# Fitting a nanobody to an addiction module protein

A histidine sits on a helix of our target, an addiction module protein from Chloroflexota, in a site it shares with tryptophans, leucines and glutamates. The binder is a nanobody, numbered sequentially along its chain. Every structure and every shift in binding here is computed from predicted interfaces, not measured.

The target: MDQWLEKFWGEVLSRDPQRILAAMDSLEDDQEREAIIAHLRRMATEEGWAEPQRISAESALTALGIDS

The starting nanobody: QVQLVESGGGSVQAGGSLRLSCAASGSTFSIDAMGWFRQAPGKEREGVAALNTGGGSTYYADSVKGRFTVSLDNAKNTVYLQMNSLKPEDTALYYCAAVLGSFSDYLNPKYYIYWGQGTQVTVSA

Computed backbone of the complex, before any changes:
Amino acid sequence: MDQWLEKFWGEVLSRDPQRILAAMDSLEDDQEREAIIAHLRRMATEEGWAEPQRISAESALTALGIDS
Amino acid sequence: QVQLVESGGGSVQAGGSLRLSCAASGSTFSIDAMGWFRQAPGKEREGVAALNTGGGSTYYADSVKGRFTVSLDNAKNTVYLQMNSLKPEDTALYYCAAVLGSFSDYLNPKYYIYWGQGTQVTVSA
């Protein structure tokens, strides 16, 4: 029962800037942070992602100060 | 960083078979799961088959159970998808994806942070 990843993504996709920033700040590895940002860009821009996921990914990128 | 390259896609008639391959490179020791996802035009990306790289557990969408088999060659860091008894509704762009970290919903694409560019599978009636 390891739900860390599910909890982490719940915060990042919460559409709440404070929860998004806190979750991203909890990451210790810059490579991991960049991979997660790349995935957020993927969800926001590529076809095949549900509209709620796209909107949540866009919200996360905006909170991080990143163009989507 | 992890890079994924899919291969093995193509066109077949209904009832046929294809085997997809996904080679992982880069920092692959950290990968905890790998999976296959597919996207038909105008549809959402959906999980097809996945496996846990540590314990070898496999997971399948109901629509492919009994027809598709996912497997891992640890020595080559390569995951395969054997697709048998193919149907026209299996037509899609097939992606390989990988994730670092443990979770319970192995067929949910939002948890996979590394993705290949996809390989097309077309099944004609």
């Amino acid at each position: 029962m390891d739900q860390w990843l599910e909890k982490f993504w719940g915060e990042v996709l919460s559409r709440d800037p404070q929860r998004i920033l806190a979750a991203m700040d909890s990451l210790e590895d810059d490579q991991e942070r960049e991979a997660i940002i790349a995935h957020l860009r993927r969800m926001a821009t590529e076809e095949g992602w549900a509209e709620p996921q796209r909107i949540s990914a866009e919200s996360a990128l905006t909170a991080l100060g990143i163009d989507s | 960083q992890v890079q994924l390259v899919e291969s093995g896609g193509g066109s077949v008639q209904a009832g046929g078979s294809l085997r997809l391959s996904c080679a992982a490179s880069g920092s692959t020791f950290s990968i905890d799961a790998m999976g296959w996802f597919r996207q038909a035009p105008g549809k959402e990306r959906e999980g097809v088959a996945a496996l846990n790289t540590g314990g070898g557990s496999t997971y399948y969408a109901d629509s492919v159970k009994g027809r598709f088999t996912v497997s891992l060659d640890n020595a080559k860091n390569t995951v395969y998808l054997q697709m048998n008894s193919l149907k026209p509704e299996d037509t899609a762009l097939y992606y390989c994806a990988a994730v670092l970290g443990s979770f319970s919903d192995y067929l949910n694409p939002k948890y996979y942070i590394y993705w290949g560019q996809g390989t097309q599978v077309t099944v004609s009636a």

Each round is compared with the working design, the best so far.

## CDR3 along the target's helices

In round 1, the binder with Ser104 to Val and Pro109 to Arg should bind far less avidly than the starting design. Ser104 hydrogen-bonds to the target's Glu6, and Pro109 rests against its Trp49. Valine lacks the hydroxyl and arginine replaces a compact ring with a flexible, charged chain, so either could explain why no reliable pose emerges.

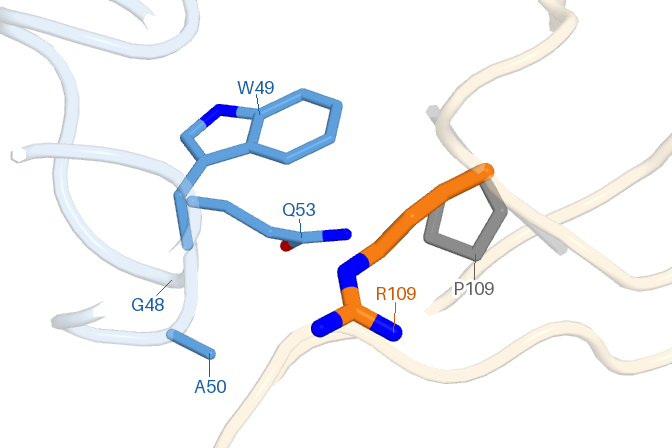
Pro109 to Arg near Trp49 and Gln53, with the old side chain gray, the new one orange and target residues blue. These views use one predicted model apiece and draw its polar contacts as dashes; some don't hold up in repeat predictions, and the text doesn't count them.

Round 2's changes, Asn108 to Ser and Tyr112 to Val, severely compromise predicted affinity. Asn108 only grazes the target's Gln53, while Tyr112 bonds to its His39 through the backbone. Valine has the same backbone atoms, so the unsettled pose may reflect a change in loop shape.

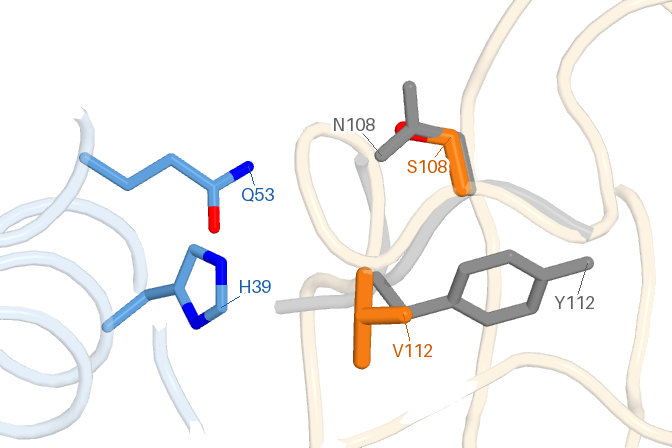
Tyr112 to Val and Asn108 to Ser, with the target's His39 and Gln53.

Round 3, Phe103 to Ser with Tyr112 to Lys, is worth a look because it greatly impairs modelled binding. Phe103 covers the target's Leu5 and Glu6, which little serine could hardly do. The placement becomes uncertain, though, and the tyrosine's loss may contribute.

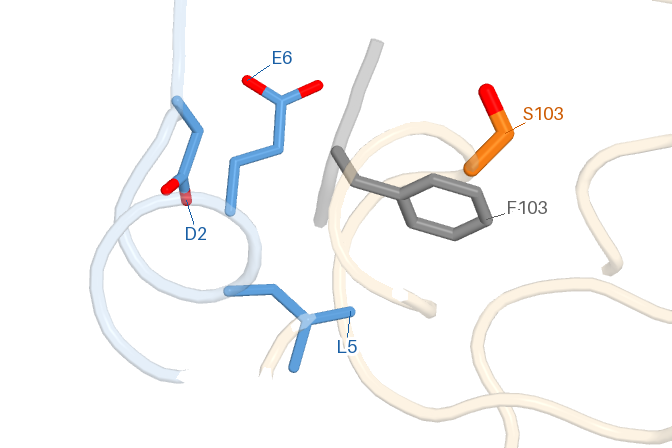
Phe103 to Ser beside the target's Asp2, Leu5 and Glu6.

With Leu100 to Pro, Tyr111 to Phe and Ile113 to Tyr, round 4's binder should bind much less avidly. Tyr111 lies against the target's Leu5, Glu6 and Trp9, and Ile113 against its Trp9, Ile36 and His39. A bulky ring at 113 might crowd that patch, or proline might distort the loop. There is no dependable pose to tell us.

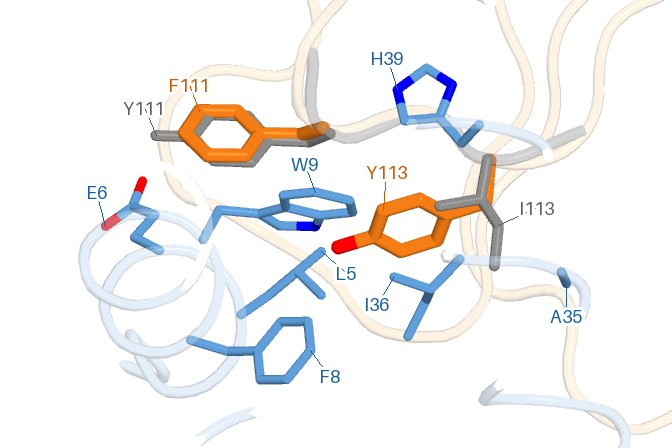
Ile113 to Tyr and Tyr111 to Phe, with the target's Leu5, Trp9, Ile36 and His39.

In round 5, Ser102 to Val and Ile113 to Val cut predicted affinity sharply. Ser102 sits against the target's Asp2, a polar neighbor that may suit valine poorly, and position 113 gives up a methyl group. The new contacts are unresolved, and the starting design stays in place.

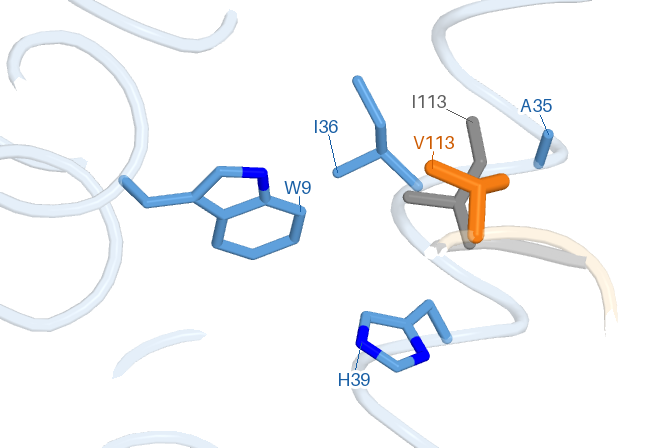
Ile113 to Val among the target's Trp9, Ala35, Ile36 and His39.

## CDR1 and the ends of CDR3

Round 6 combines Ser30 to Arg, Asp32 to Ser and Ile113 to Val, and greatly improves modelled binding. Position 30, previously out of steady contact, forms a salt bridge with the target's Asp29, while position 32 stays clear. Val113 retains only its packing against the target's His39, so the benefit plausibly comes from CDR1. Valine at 113 is evidently workable here, and all three changes enter the working design.

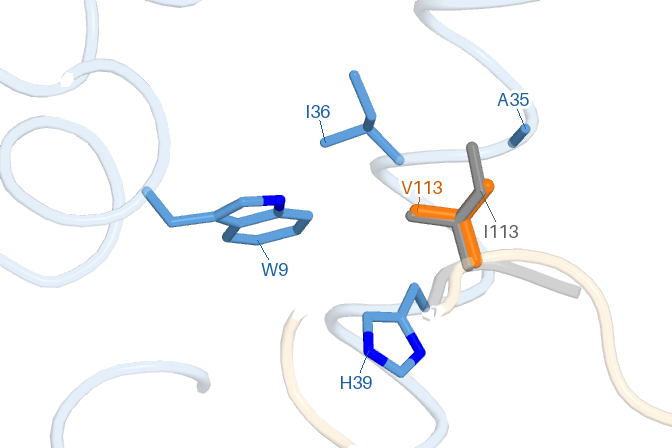
Ile113 to Val, shown with the target's Trp9, Ile36 and His39.

Round 7's binder, with Asp105 to Asn, Asn108 to Tyr and Tyr112 to Arg, should bind far less avidly than the working design. Asp105 brushes the target's Glu6, Asn108 has no steady partner, and Tyr112 makes its backbone bond to the target's His39. These sparse contacts don't explain why the pose becomes unreliable.

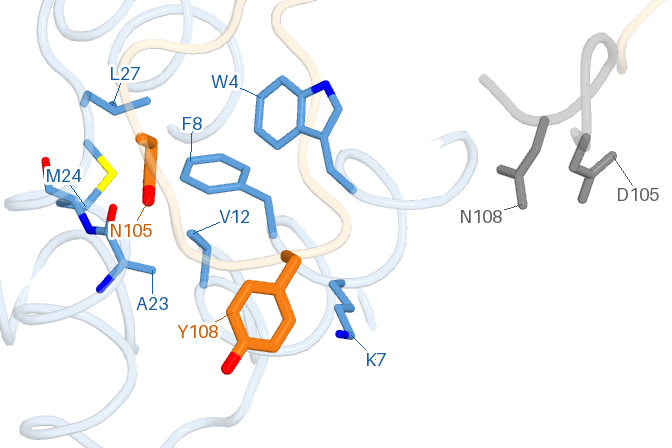
Asn108 to Tyr and Asp105 to Asn, with the target's Trp4, Lys7 and Phe8.

## Beside the first helix

In round 8, Ser102 to Trp and Ser104 to His badly compromise computed affinity. The serines meet the target's Asp2 and Glu6, respectively. The model cannot place the variant convincingly, perhaps because the loop, as it sits here, has no room for the rings.

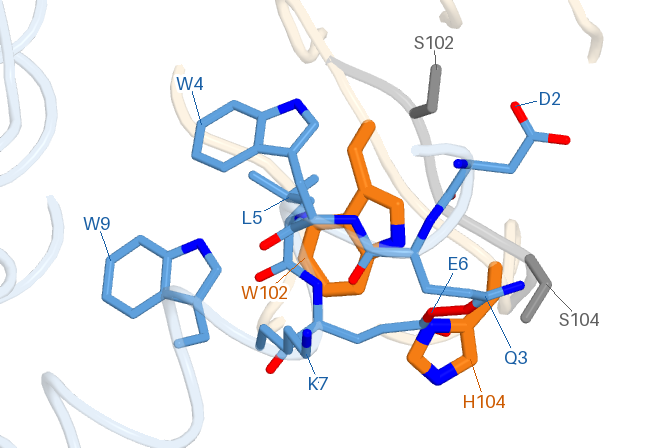
Ser102 to Trp and Ser104 to His near the target's Asp2, Trp4 and Glu6.

Round 9 brings Gly101 to Ser and Tyr111 to Glu, which heavily impair predicted binding. Gly101 skims the target's Leu5, and Tyr111 covers its Leu5, Glu6 and Trp9. Glutamate would remove that aromatic cover and put like charges together, a reasonable guess given that no clear pose forms.

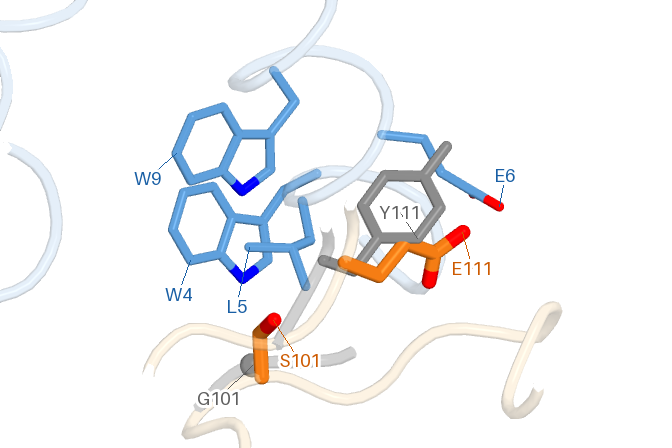
Tyr111 to Glu and Gly101 to Ser, with the target's Leu5, Glu6 and Trp9.

## Around the target's His39

With Leu100 to Arg and Val113 to Leu, round 10's binder should bind more avidly. Leucine keeps the packing against the target's His39 and reaches its Ile36, while Arg100, like its predecessor, only grazes its Leu5. The binder's Arg30 loses its salt bridge, and its Gln1 a backbone bond to the target's Gln31. Added nonpolar contact or a positive charge near this acidic target may compensate. Both changes carry forward.

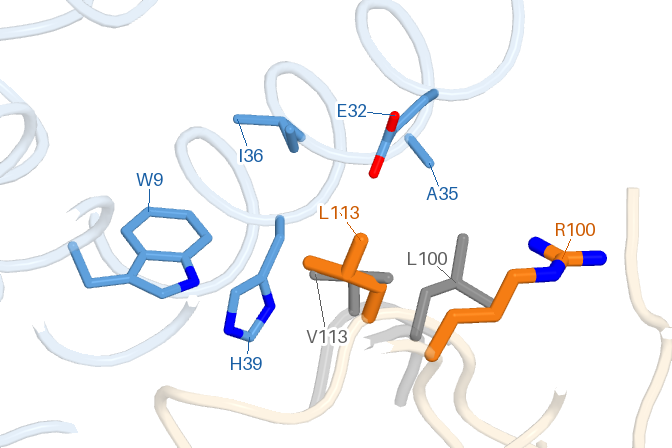
Val113 to Leu and Leu100 to Arg, with the target's Glu32, Ile36 and His39.

In round 11, Lys110 to Met and Leu113 to Val boost predicted affinity. Methionine preserves the backbone bond to the target's His39 and adds contact with its Leu13, a natural partner for an uncharged chain. Val113 trades the target's Ile36 and His39 for its Ala35 and a backbone bond to its Arg42, while the binder's Phe103 slips off the target's Glu6. This becomes the working design.

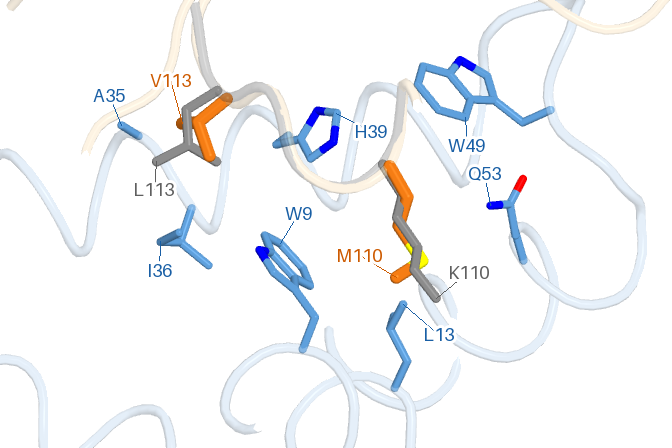
Lys110 to Met and Leu113 to Val, with the target's Leu13, Ala35 and His39.

Round 12, Met110 to Lys with Tyr111 to Phe, is worth a look because it hardly moves modelled binding. Lysine loses the target's Leu13 but keeps the backbone bond. Phenylalanine covers the same target residues as tyrosine, suggesting that the ring matters more than the hydroxyl. The changes could offset each other, and neither is kept.

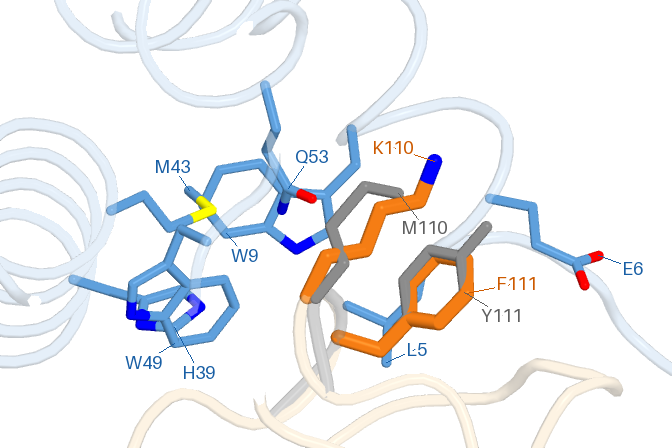
Met110 to Lys and Tyr111 to Phe near the target's Leu5, Trp9 and His39.

Round 13's binder, with Gly101 to Arg and Met110 to His, should bind far less avidly. Arg101 lies against the target's Trp4 and Leu5 and forms a salt bridge with its Glu32. His110 keeps methionine's contacts and adds the target's Trp9 and a hydrogen bond to its Gln53. Yet the binder's Ser102 loses its backbone bond to the target's Leu5, so replacing glycine may strain the loop.

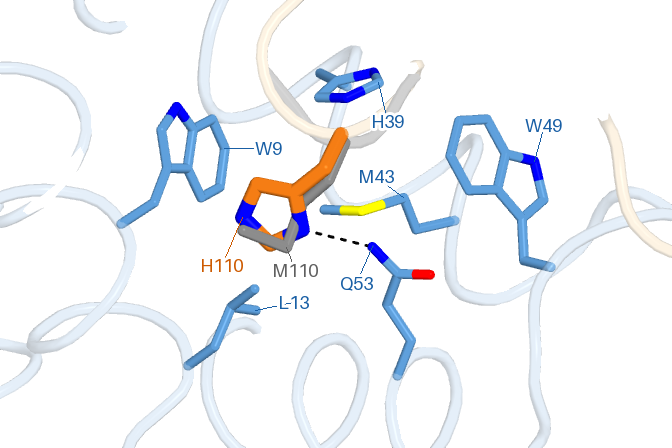
Met110 to His among the target's Trp9, Leu13, His39 and Gln53.

## The target's Trp4 and Trp49

In round 14, Ser102 to Trp and Ser104 to His raise computed affinity. Both rings settle against the target's Trp4, with backbone bonds to its Leu5 and Glu6 preserved. Position 102's backbone bond to Trp4 goes, as does the serine side-chain bond to Glu6. Elsewhere, the binder's Gln1 gains packing on the target's Gln31, and its Val113 leaves the target's Ala35.

Why the contrast with round 8? Since then, Ser102 has shifted from the target's Asp2 to the backbone of its Trp4 and Leu5, perhaps making room for the rings. The pair joins the working design.

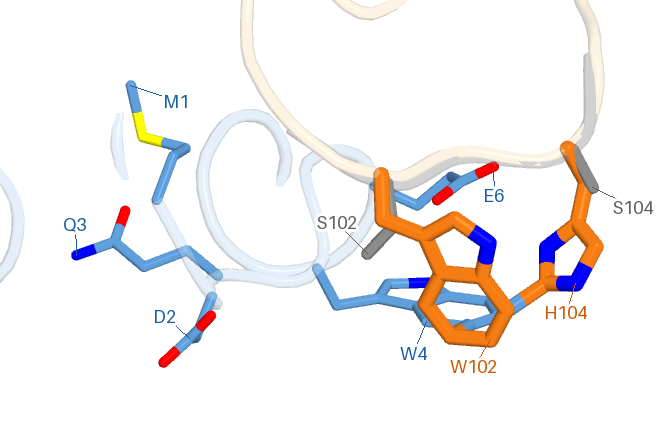
Ser102 to Trp and Ser104 to His beside the target's Gln3, Trp4 and Glu6.

Round 15 makes Phe103 to Asn, Pro109 to Tyr and Tyr112 to Leu, and predicted binding falls steeply. The originals meet the target's Leu5, Trp49 and His39, respectively. Polar asparagine seems a poor partner for leucine, but without a trustworthy pose no single change can be blamed.

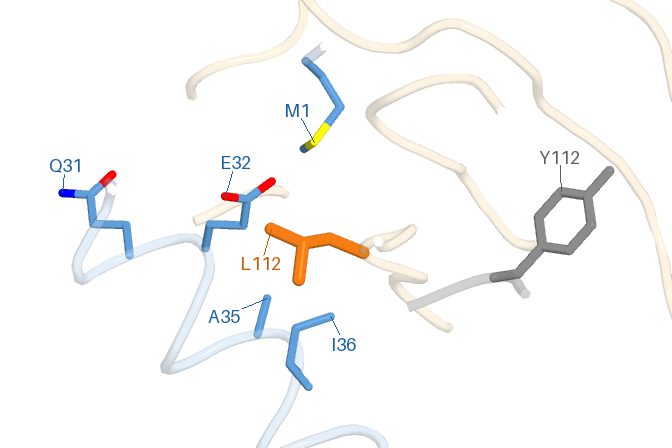
Tyr112 to Leu, with the target's Gln31, Glu32, Ala35 and Ile36.

With Gly101 to Asn and Pro109 to Tyr, round 16's binder should bind much less avidly. Gly101 lightly touches the target's Met1 and Leu5, and Pro109 rests on its Trp49. Glycine and proline both shape backbones, which may be why the pose becomes uncertain without them.

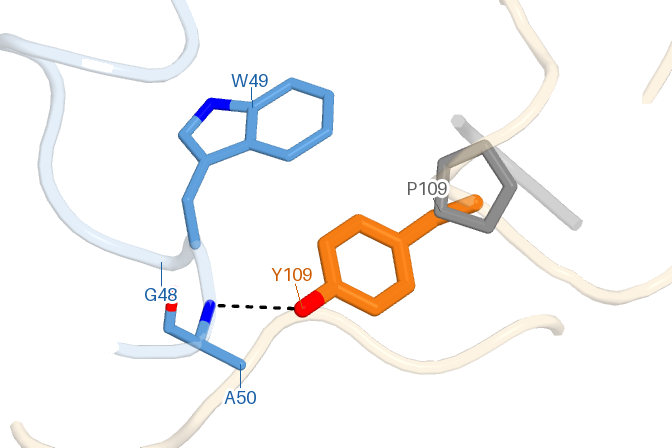
Pro109 to Tyr beside the target's Gly48, Trp49 and Ala50.

## What this target wants

The best design is round 14's, with a confidently modelled interface and far better predicted binding than the start. It carries Arg30, Ser32, Arg100, Trp102, His104, Met110 and Val113.

Its sequence: QVQLVESGGGSVQAGGSLRLSCAASGSTFRISAMGWFRQAPGKEREGVAALNTGGGSTYYADSVKGRFTVSLDNAKNTVYLQMNSLKPEDTALYYCAAVRGWFHDYLNPMYYVYWGQGTQVTVSA

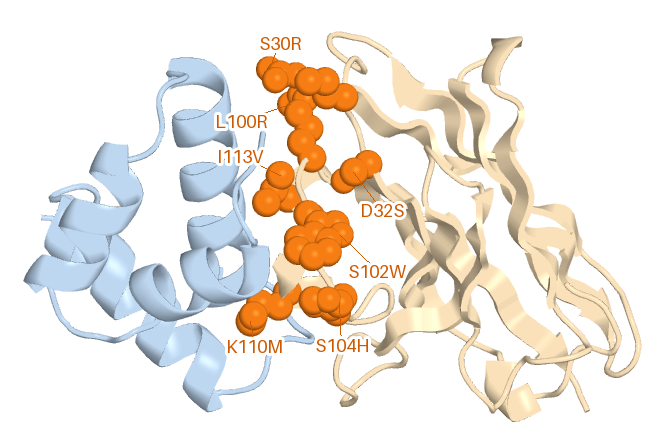
The whole final complex, with the target pale blue, the binder pale orange and side chains that differ from the start as orange spheres.

The predictions favor aromatic cover along the target's first helix: binder Trp102 and His104 against Trp4, provided the loop accommodates them, Phe103 against Leu5, and tyrosine or possibly phenylalanine at 111 against Trp9. Around the target's His39, they favor backbone bonds from binder positions 110 and 112, methionine or perhaps lysine at 110, and a modest branched, nonpolar side chain at 113.

The framework contributes too, though it is never varied. The binder's Arg45 pairs with the target's Glu46, and its Trp115 lies against the target's His39, Arg42 and Trp49.

The predictions discourage replacing the binder's Gly101, Phe103, Pro109 or Tyr112, or putting an acid at 111. Every such variant fares far worse, although always with other changes alongside. Above all, they appear to favor side chains that fill the site while leaving CDR3's backbone bonds to the target largely in place.